# Shaping a minibinder for a DUF2203 domain-containing protein

The target is a bacterial DUF2203 domain-containing protein.

Target sequence: MTTATKYFSPAEARSTLPLVRRIVKDILDTSREMRLTAEEIDDEYIKYNPQIKKMAEDINGFIAELEEIGCFYKDWNFNIGLVDFPAVIDNKEVMLCWKSDEDDIKFFHDIDAGYSGRKPIPEDYLNF

Starting binder sequence: SEEAKKEIAKLSNRAVSEDPESQGLSEEDKKFLLLFFSILFDEFGEAHVAGILNQIRADVEADR

Co-folded model of the target and the binder:
Amino acid sequence: MTTATKYFSPAEARSTLPLVRRIVKDILDTSREMRLTAEEIDDEYIKYNPQIKKMAEDINGFIAELEEIGCFYKDWNFNIGLVDFPAVIDNKEVMLCWKSDEDDIKFFHDIDAGYSGRKPIPEDYLNF
Amino acid sequence: SEEAKKEIAKLSNRAVSEDPESQGLSEEDKKFLLLFFSILFDEFGEAHVAGILNQIRADVEADR
């Protein structure tokens, strides 16, 4: 089975955002718990600790849930959370870009640009 | 398997170290990422981890 890229309108991405926000919160909360737990364990044993392993697996699973929805987790510092939604604006493939402290999806960037290349979504596109 | 793990660790370290945005990453953040990917390598295999690391490298290049 070949999985094709899902393309979101801004409206679809907005309707999906409550679920995406919860998954990102789970990623960030679990990463924080994993770091705190690791501080209590000698370096040579951290990797083998069952709780640490479970938390790493959980984070991986949460990232996979985003991918099943059709979007992609992009904040590998696990600080704030950043998610890209594939989209098409003006016949070009782009990414709608959401940072978890933002209350809506208002920005996009070109496929070959990252967060630093974010631009506001054109107003007439937002209505669809 | 041990050789593959070492190669994945080298790739992870290089990707984190060469990222211009990683200059804002603490040594503790880098250590955490290496731990995370080491566990994923053991649980899900080389191809899974390499895919994530290649995507991170591509994102870093795009942000330059």
């Amino acid at each position: 089975m070949t999985t094709a890229t899902k393309y979101f309108s801004p409206a679809e991405a907005r309707s999906t955002l409550p679920l995406v926000r919860r998954i990102v919160k789970d990623i960030l909360d679990t990463s924080r718990e994993m770091r705190l737990t690791a501080e209590e364990i000698d370096d040579e044993y951290i990797k083998y600790n069952p709780q640490i392993k479970k938390m790493a697996e959980d984070i991986n699973g949460f990232i996979a849930e985003l991918e099943e929805i059709g979007c992609f987790y992009k904040d590998w510092n696990f600080n704030i959370g950043l998610v890209d939604f594939p989209a098409v604006i003006d016949n070009k493939e782009v990414m709608l870009c959401w940072k978890s402290d933002e209350d809506d999806i208002k920005f996009f960037h070109d496929i070959d640009a990252g967060y630093s290349g974010r631009k506001p979504i054109p107003e007439d596109y937002l209505n669809f | 398997s041990e050789e593959a793990k070492k190669e994945i660790a080298k790739l992870s370290n290089r990707a984190v170290s060469e990222d211009p945005e990683s200059q804002g990453l603490s040594e503790e953040d880098k250590k955490f990422l290496l731990l995370f990917f080491s566990i994923l390598f053991d649980e899900f295999g080389e191809a899974h981890v390499a895919g994530i690391l290649n995507q991170i490298r591509a994102d870093v290049e795009a942000d330059r």

All structures and effects described here are computed predictions that no experiment has verified.

## The face formed by helices 2 and 3

What does F37R, in the binder's helix 2, do to the starting design? Predicted affinity is far lower, so the starting design remains the running best. F37 rests against target W76. Arginine still touches W76 and adds hydrogen bonds to its backbone and to target N77, but the binder shifts position and contacts elsewhere rearrange. The new bonds probably cannot repay the cost of replacing an aromatic ring with a charge beside tryptophan.

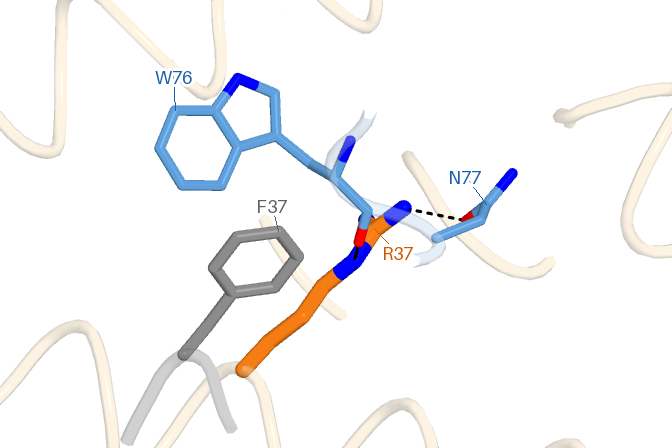
F37R beside target W76 and N77, with the old binder laid onto the new pose, the old side chain gray, the new one orange and target residues blue. Throughout, dashed lines are the polar contacts of just the one model drawn; the discussion ignores those that don't recur across predictions.

How does I56F in helix 3 fare? Predicted affinity is about the same, and the mutation is not kept. Isoleucine touches target W76, while phenylalanine also reaches target Y73 and F78 and hydrogen-bonds to W76 through its backbone. Binder V16 and D19 gain contact with W76 as binder F37 and I52 lose it, so the gains and losses may cancel.

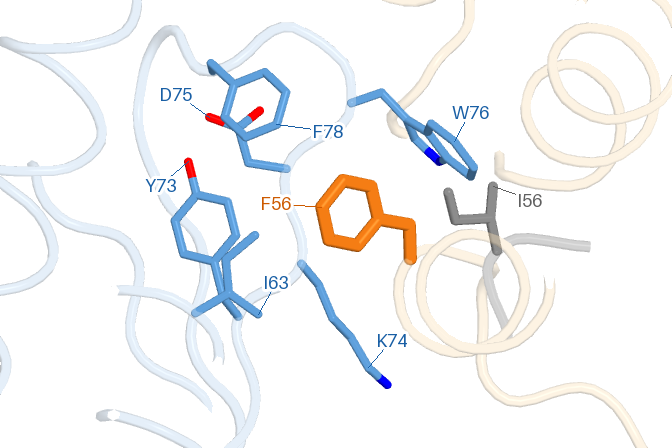
I56F among target residues including Y73, W76 and F78.

What comes of adding a hydroxyl in helix 2 with F44Y? The variant is predicted to bind about as tightly as the running best, which stands. Either ring lies against target E57 and N60, and the hydroxyl finds no steady hydrogen bond with the target.

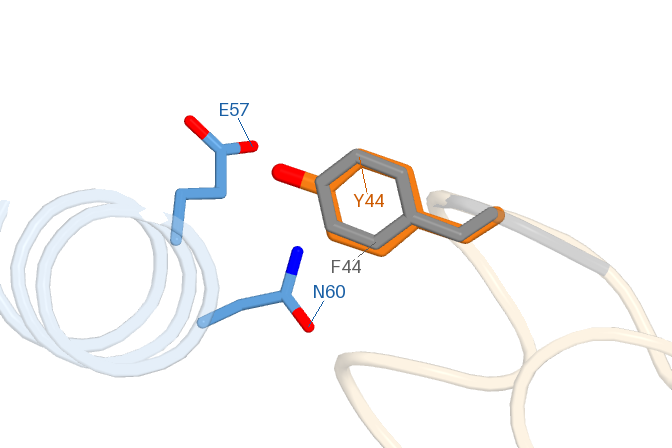
F44Y next to target E57 and N60.

What happens with L40N, one turn earlier on that helix? It is expected to reduce affinity sharply and is dropped. Leucine leans on target N60. Asparagine keeps that contact and hydrogen-bonds to the backbone of target A56, but binder E43 loses its salt bridge to target K53, and binder F44 parts from target E57. A polar amide is costly to take out of water, which may explain why leucine suits this spot better.

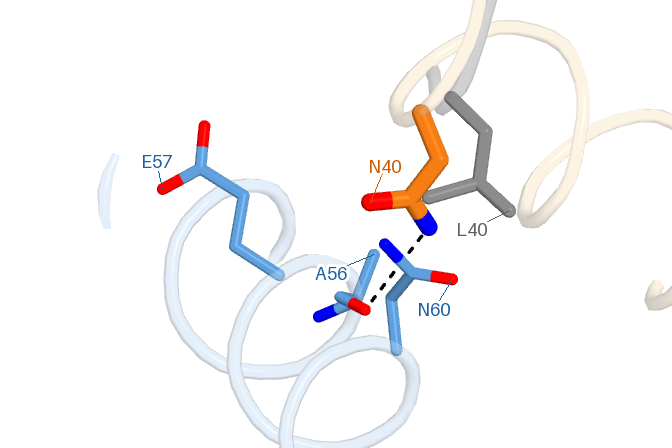
L40N with target A56, E57 and N60.

What if I39Y in helix 2 is combined with D59Y and A62N in helix 3? The variant is expected to be a far weaker binder and is set aside. In the running best, I39 sits against target K53 and A56, D59 forms a salt bridge with target K74, and A62 touches target D112 and A113. The variant cannot be placed reliably on the target, so its contacts are unknown. Crowding at 39 and the missing charge at 59 are plausible causes that this trial cannot separate.

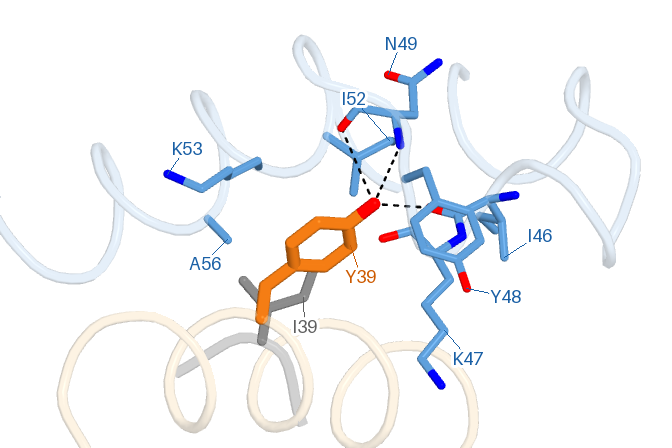
I39Y with nearby target residues including K47, I52, K53 and A56.

How does the binder respond to F36L, in the middle of helix 2? It is predicted to bind more weakly, so F36 stays. The ring fits a hydrophobic patch of target A56, I59 and F78. Leucine keeps A56 and F78 and touches target M34, but no longer reaches I59. Binder K31 also loses its salt bridge to target D43, and binder F44 loses its contacts. The smaller side chain appears to fill the patch less well.

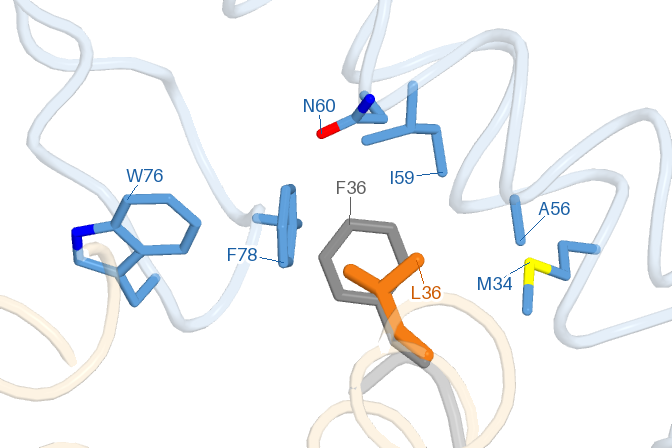
F36L among target residues including M34, A56, I59 and F78.

## The loop, the rim and helix 2

Does L25T, in the loop before helix 2, make a difference? Predicted affinity hardly moves, and the running best is unchanged. Leucine touches target N77, whereas threonine has no lasting contact with the target, suggesting that this touch contributes little.

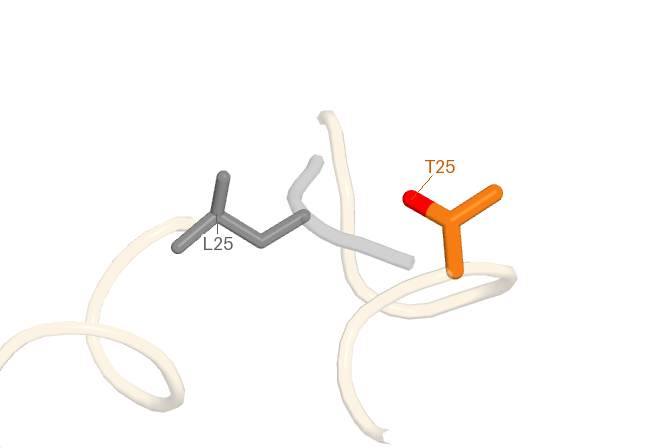
L25T, with the old binder laid onto the new pose and no target residue close enough to draw.

What about placing a negative charge on helix 1 with S17D? It is expected to leave affinity much as it is, and is not carried forward. Neither serine nor aspartate engages the target steadily from here.

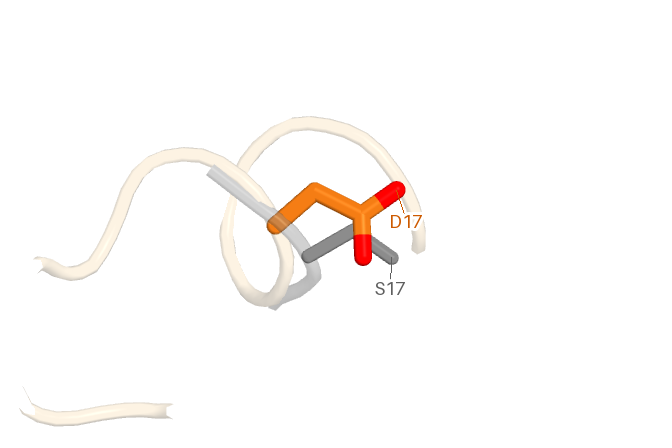
S17D, with no target residue near enough to show.

What follows from D63S, at the end of helix 3? The variant is expected to be a comparable binder and does not replace the running best. Aspartate touches target G114 and hydrogen-bonds to the backbone of target Y115 and S116, as well as to the S116 side chain. Serine only grazes this target loop. The lost bonds may be worth little because water can take their place.

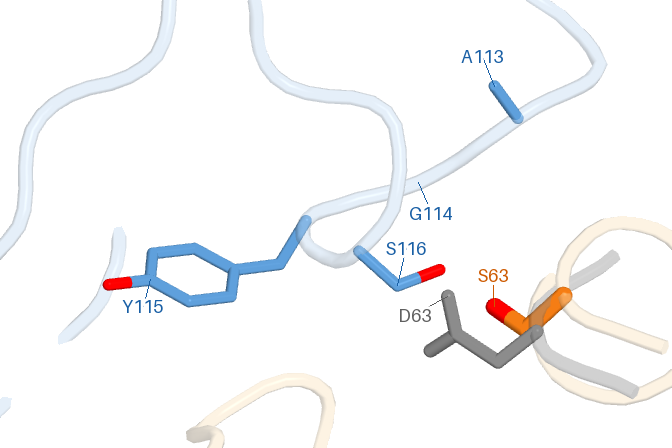
D63S beside target A113, G114, Y115 and S116.

How do K31N, F32W and F36M fare together in helix 2? Predicted affinity is much lower, and none is kept. K31 pairs with target D43, F32 nestles among target S31, M34, R35 and F78, and F36 fills the neighboring hydrophobic patch. No trustworthy bound arrangement emerges for the variant. Removing a charge while reshaping both aromatic residues probably spoils the fit, though no single mutation can be blamed.

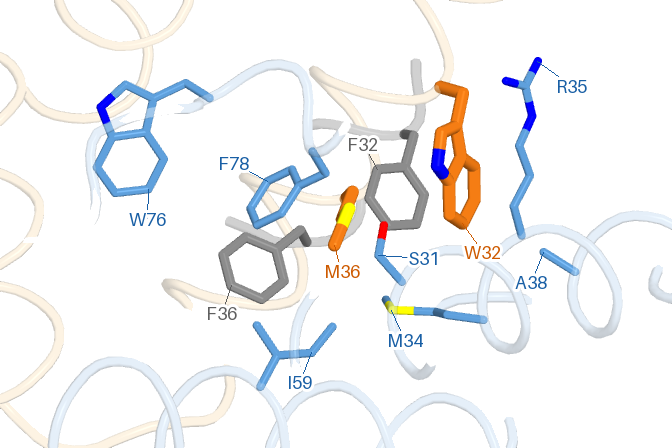
F36M and F32W with target residues including M34, R35, I59 and F78.

What if the loop side chain is removed altogether with L25G? Predicted affinity is essentially unchanged, and L25 stays. Glycine gives up the contact with target N77, and binder F44 and D63 lose some contact too. As with threonine, the result suggests that leucine is dispensable here.

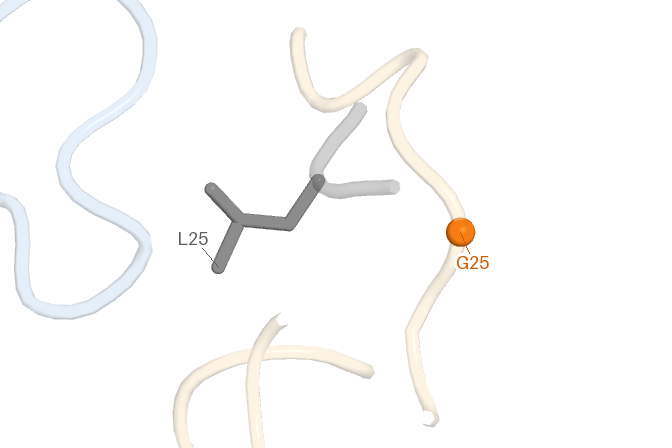
L25G, with the old binder laid onto the new pose and no target residue within drawing range.

What is the joint effect of K31R, F37N and E43P along helix 2? The variant is predicted to bind far more weakly and is discarded. The original residues meet target D43, target W76, and target K53 and E57, respectively, but the variant's placement is too uncertain to assign contacts. Arginine preserves the charge, whereas asparagine removes an aromatic ring and proline tends to break helices. The latter two are likelier causes, although the trial isolates neither.

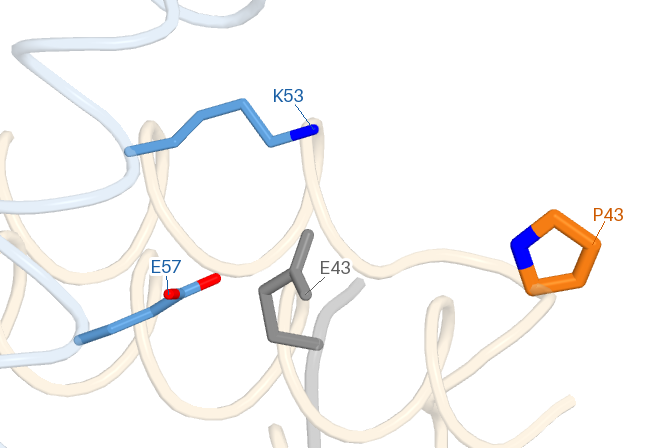
E43P near target K53 and E57, with the variant laid onto the earlier design's pose.

Does E28D, early in helix 2, matter? Predicted affinity stays about level, so the running best holds. Both side chains carry the same charge and merely brush target R35, leaving little for the change in length to affect.

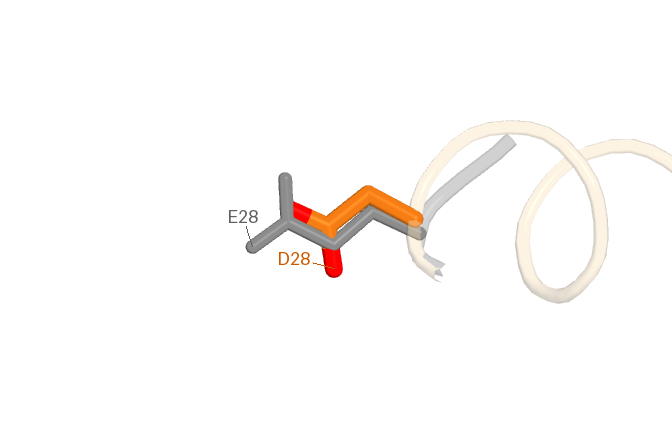
E28D, with no target residue close enough to appear.

## Helix 1 and its neighboring helices

What does D19Y do in helix 1? It is expected to enhance affinity, and the variant becomes the running best. Aspartate has no steady partner on the target. Tyrosine lies against target W76 and hydrogen-bonds to the backbone of target K74 and W76, while binder K5 no longer sits near the like charge of target K47. A ring tipped with a hydroxyl seems well matched to a target loop offering both an aromatic surface and accessible backbone.

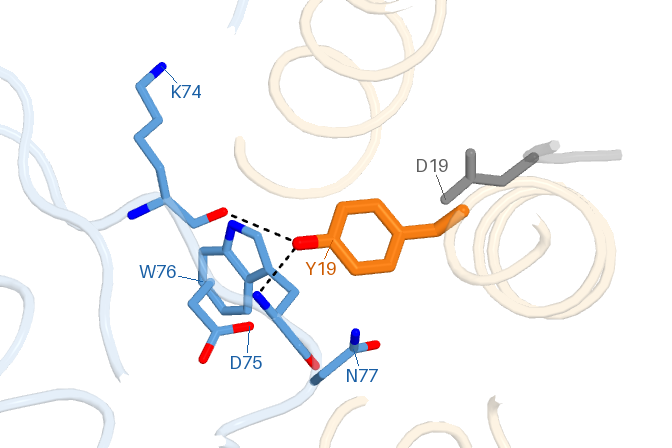
D19Y beside target K74, D75, W76 and N77.

With Y19 in place, what comes of I39Q in helix 2 plus Q55L and D63Y in helix 3? Predicted affinity is far lower, and all three are dropped. Glutamine keeps isoleucine's contacts with target I52, K53 and A56 and adds hydrogen bonds involving target K47 and K53. Position 55 loses a faint touch on target K74, and position 63 lets go of target G114 through S116. Binder Y19 also loses its hydrogen bond to target W76, and binder F37 parts from that residue. Burying a polar group at 39 may be costly, but the other mutations could share responsibility.

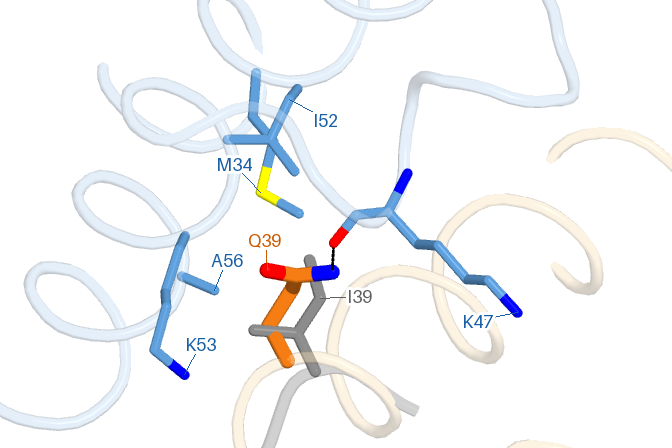
I39Q among target M34, K47, I52, K53 and A56.

How about L35F and F36S in helix 2, together with I56L in helix 3? The combination is expected to reduce affinity greatly and is not kept. L35 fits against target M34, I46 and K47, F36 against target A56 and I59, and I56 against target W76. The variant has no dependable modelled position to compare. Serine would leave the hydrophobic patch unfilled, in line with the F36L trial, though its share of the loss is unknown.

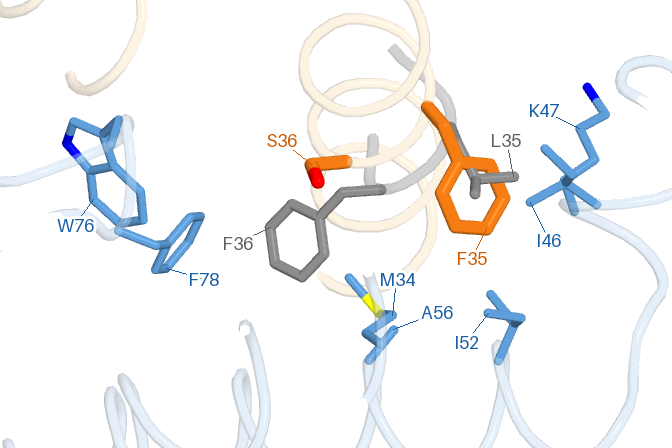
L35F and F36S with target residues including M34, I46, K47, A56 and F78.

What happens when K5A and E7R in helix 1 accompany I39L in helix 2? The variant is predicted to bind more tightly, and all three mutations join Y19 in the running best. Positions 5 and 7 have no steady target contact before or after. At 39, leucine keeps target A56 and trades target I52 and K53 for K47, against which binder S38 no longer packs. Leucine may fit better, and both it and alanine favor helices, but the gain belongs to the set as a whole.

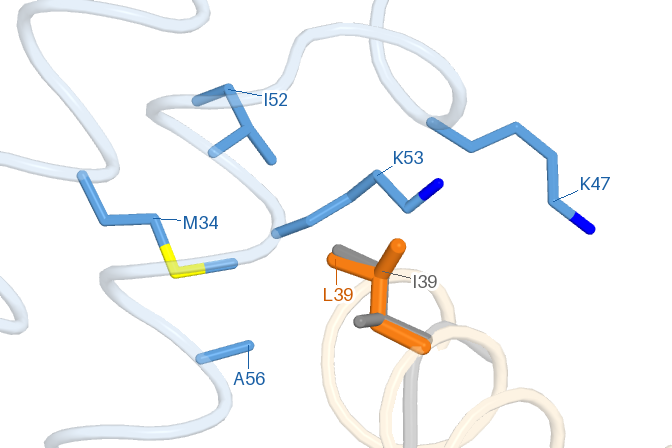
I39L with target M34, K47, I52, K53 and A56.

What does P20V, beside Y19 in helix 1, bring? Predicted affinity is far higher, making this variant the running best. Neither proline nor valine steadily touches the target, so direct contacts do not explain the gain. Elsewhere, Y19 gains a hydrogen bond to the backbone of target N77 and binder F36 regains target F78, while binder Q23 loses its bond to N77 and binder F32 leaves target S31. Replacing proline may let helix 1 settle and present Y19 better.

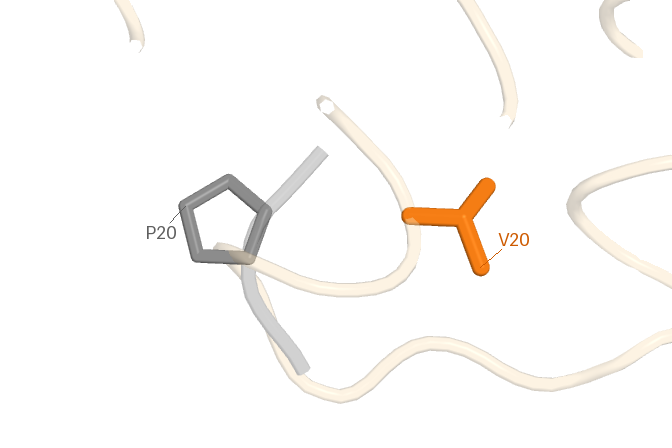
P20V, with the old binder laid onto the new pose and no target residue near enough to draw.

## The interface as a whole

The best design overall carries K5A, E7R, D19Y, P20V and I39L. It is expected to be a far stronger binder than the starting design, and its interface is modelled with confidence.

Final binder sequence: SEEAAKRIAKLSNRAVSEYVESQGLSEEDKKFLLLFFSLLFDEFGEAHVAGILNQIRADVEADR

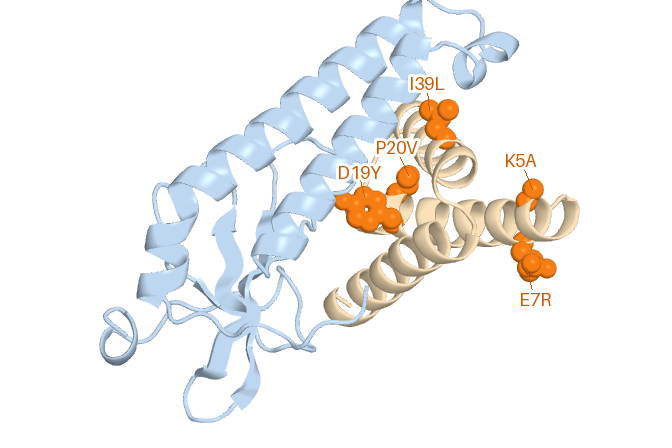
The final complex, with the target pale blue, the binder pale orange and side chains that differ from the start as orange spheres.

What does this target want from a binder? The predictions favor a hydrophobic face on helix 2, where binder F32, L35, F36, L39 and L40 cover the surface around target M34, A56, I59 and F78. Single mutations support phenylalanine over leucine at 36 and leucine over asparagine at 40. The case for an aliphatic residue at 39 rests only on combined mutations. Binder D29, K31 and D42 border this face with salt bridges to target R35, D43 and K47, though none is tested alone.

Around target W76, the predictions favor phenylalanine at binder position 37 and tyrosine at 19, with valine in place of proline at 20. Position 56 accepts isoleucine or phenylalanine, and positions 17, 25, 28, 44 and 63 tolerate the single mutations tried. The predictions argue against shrinking F36 or putting polar or charged side chains in the hydrophobic center, even when they add hydrogen bonds.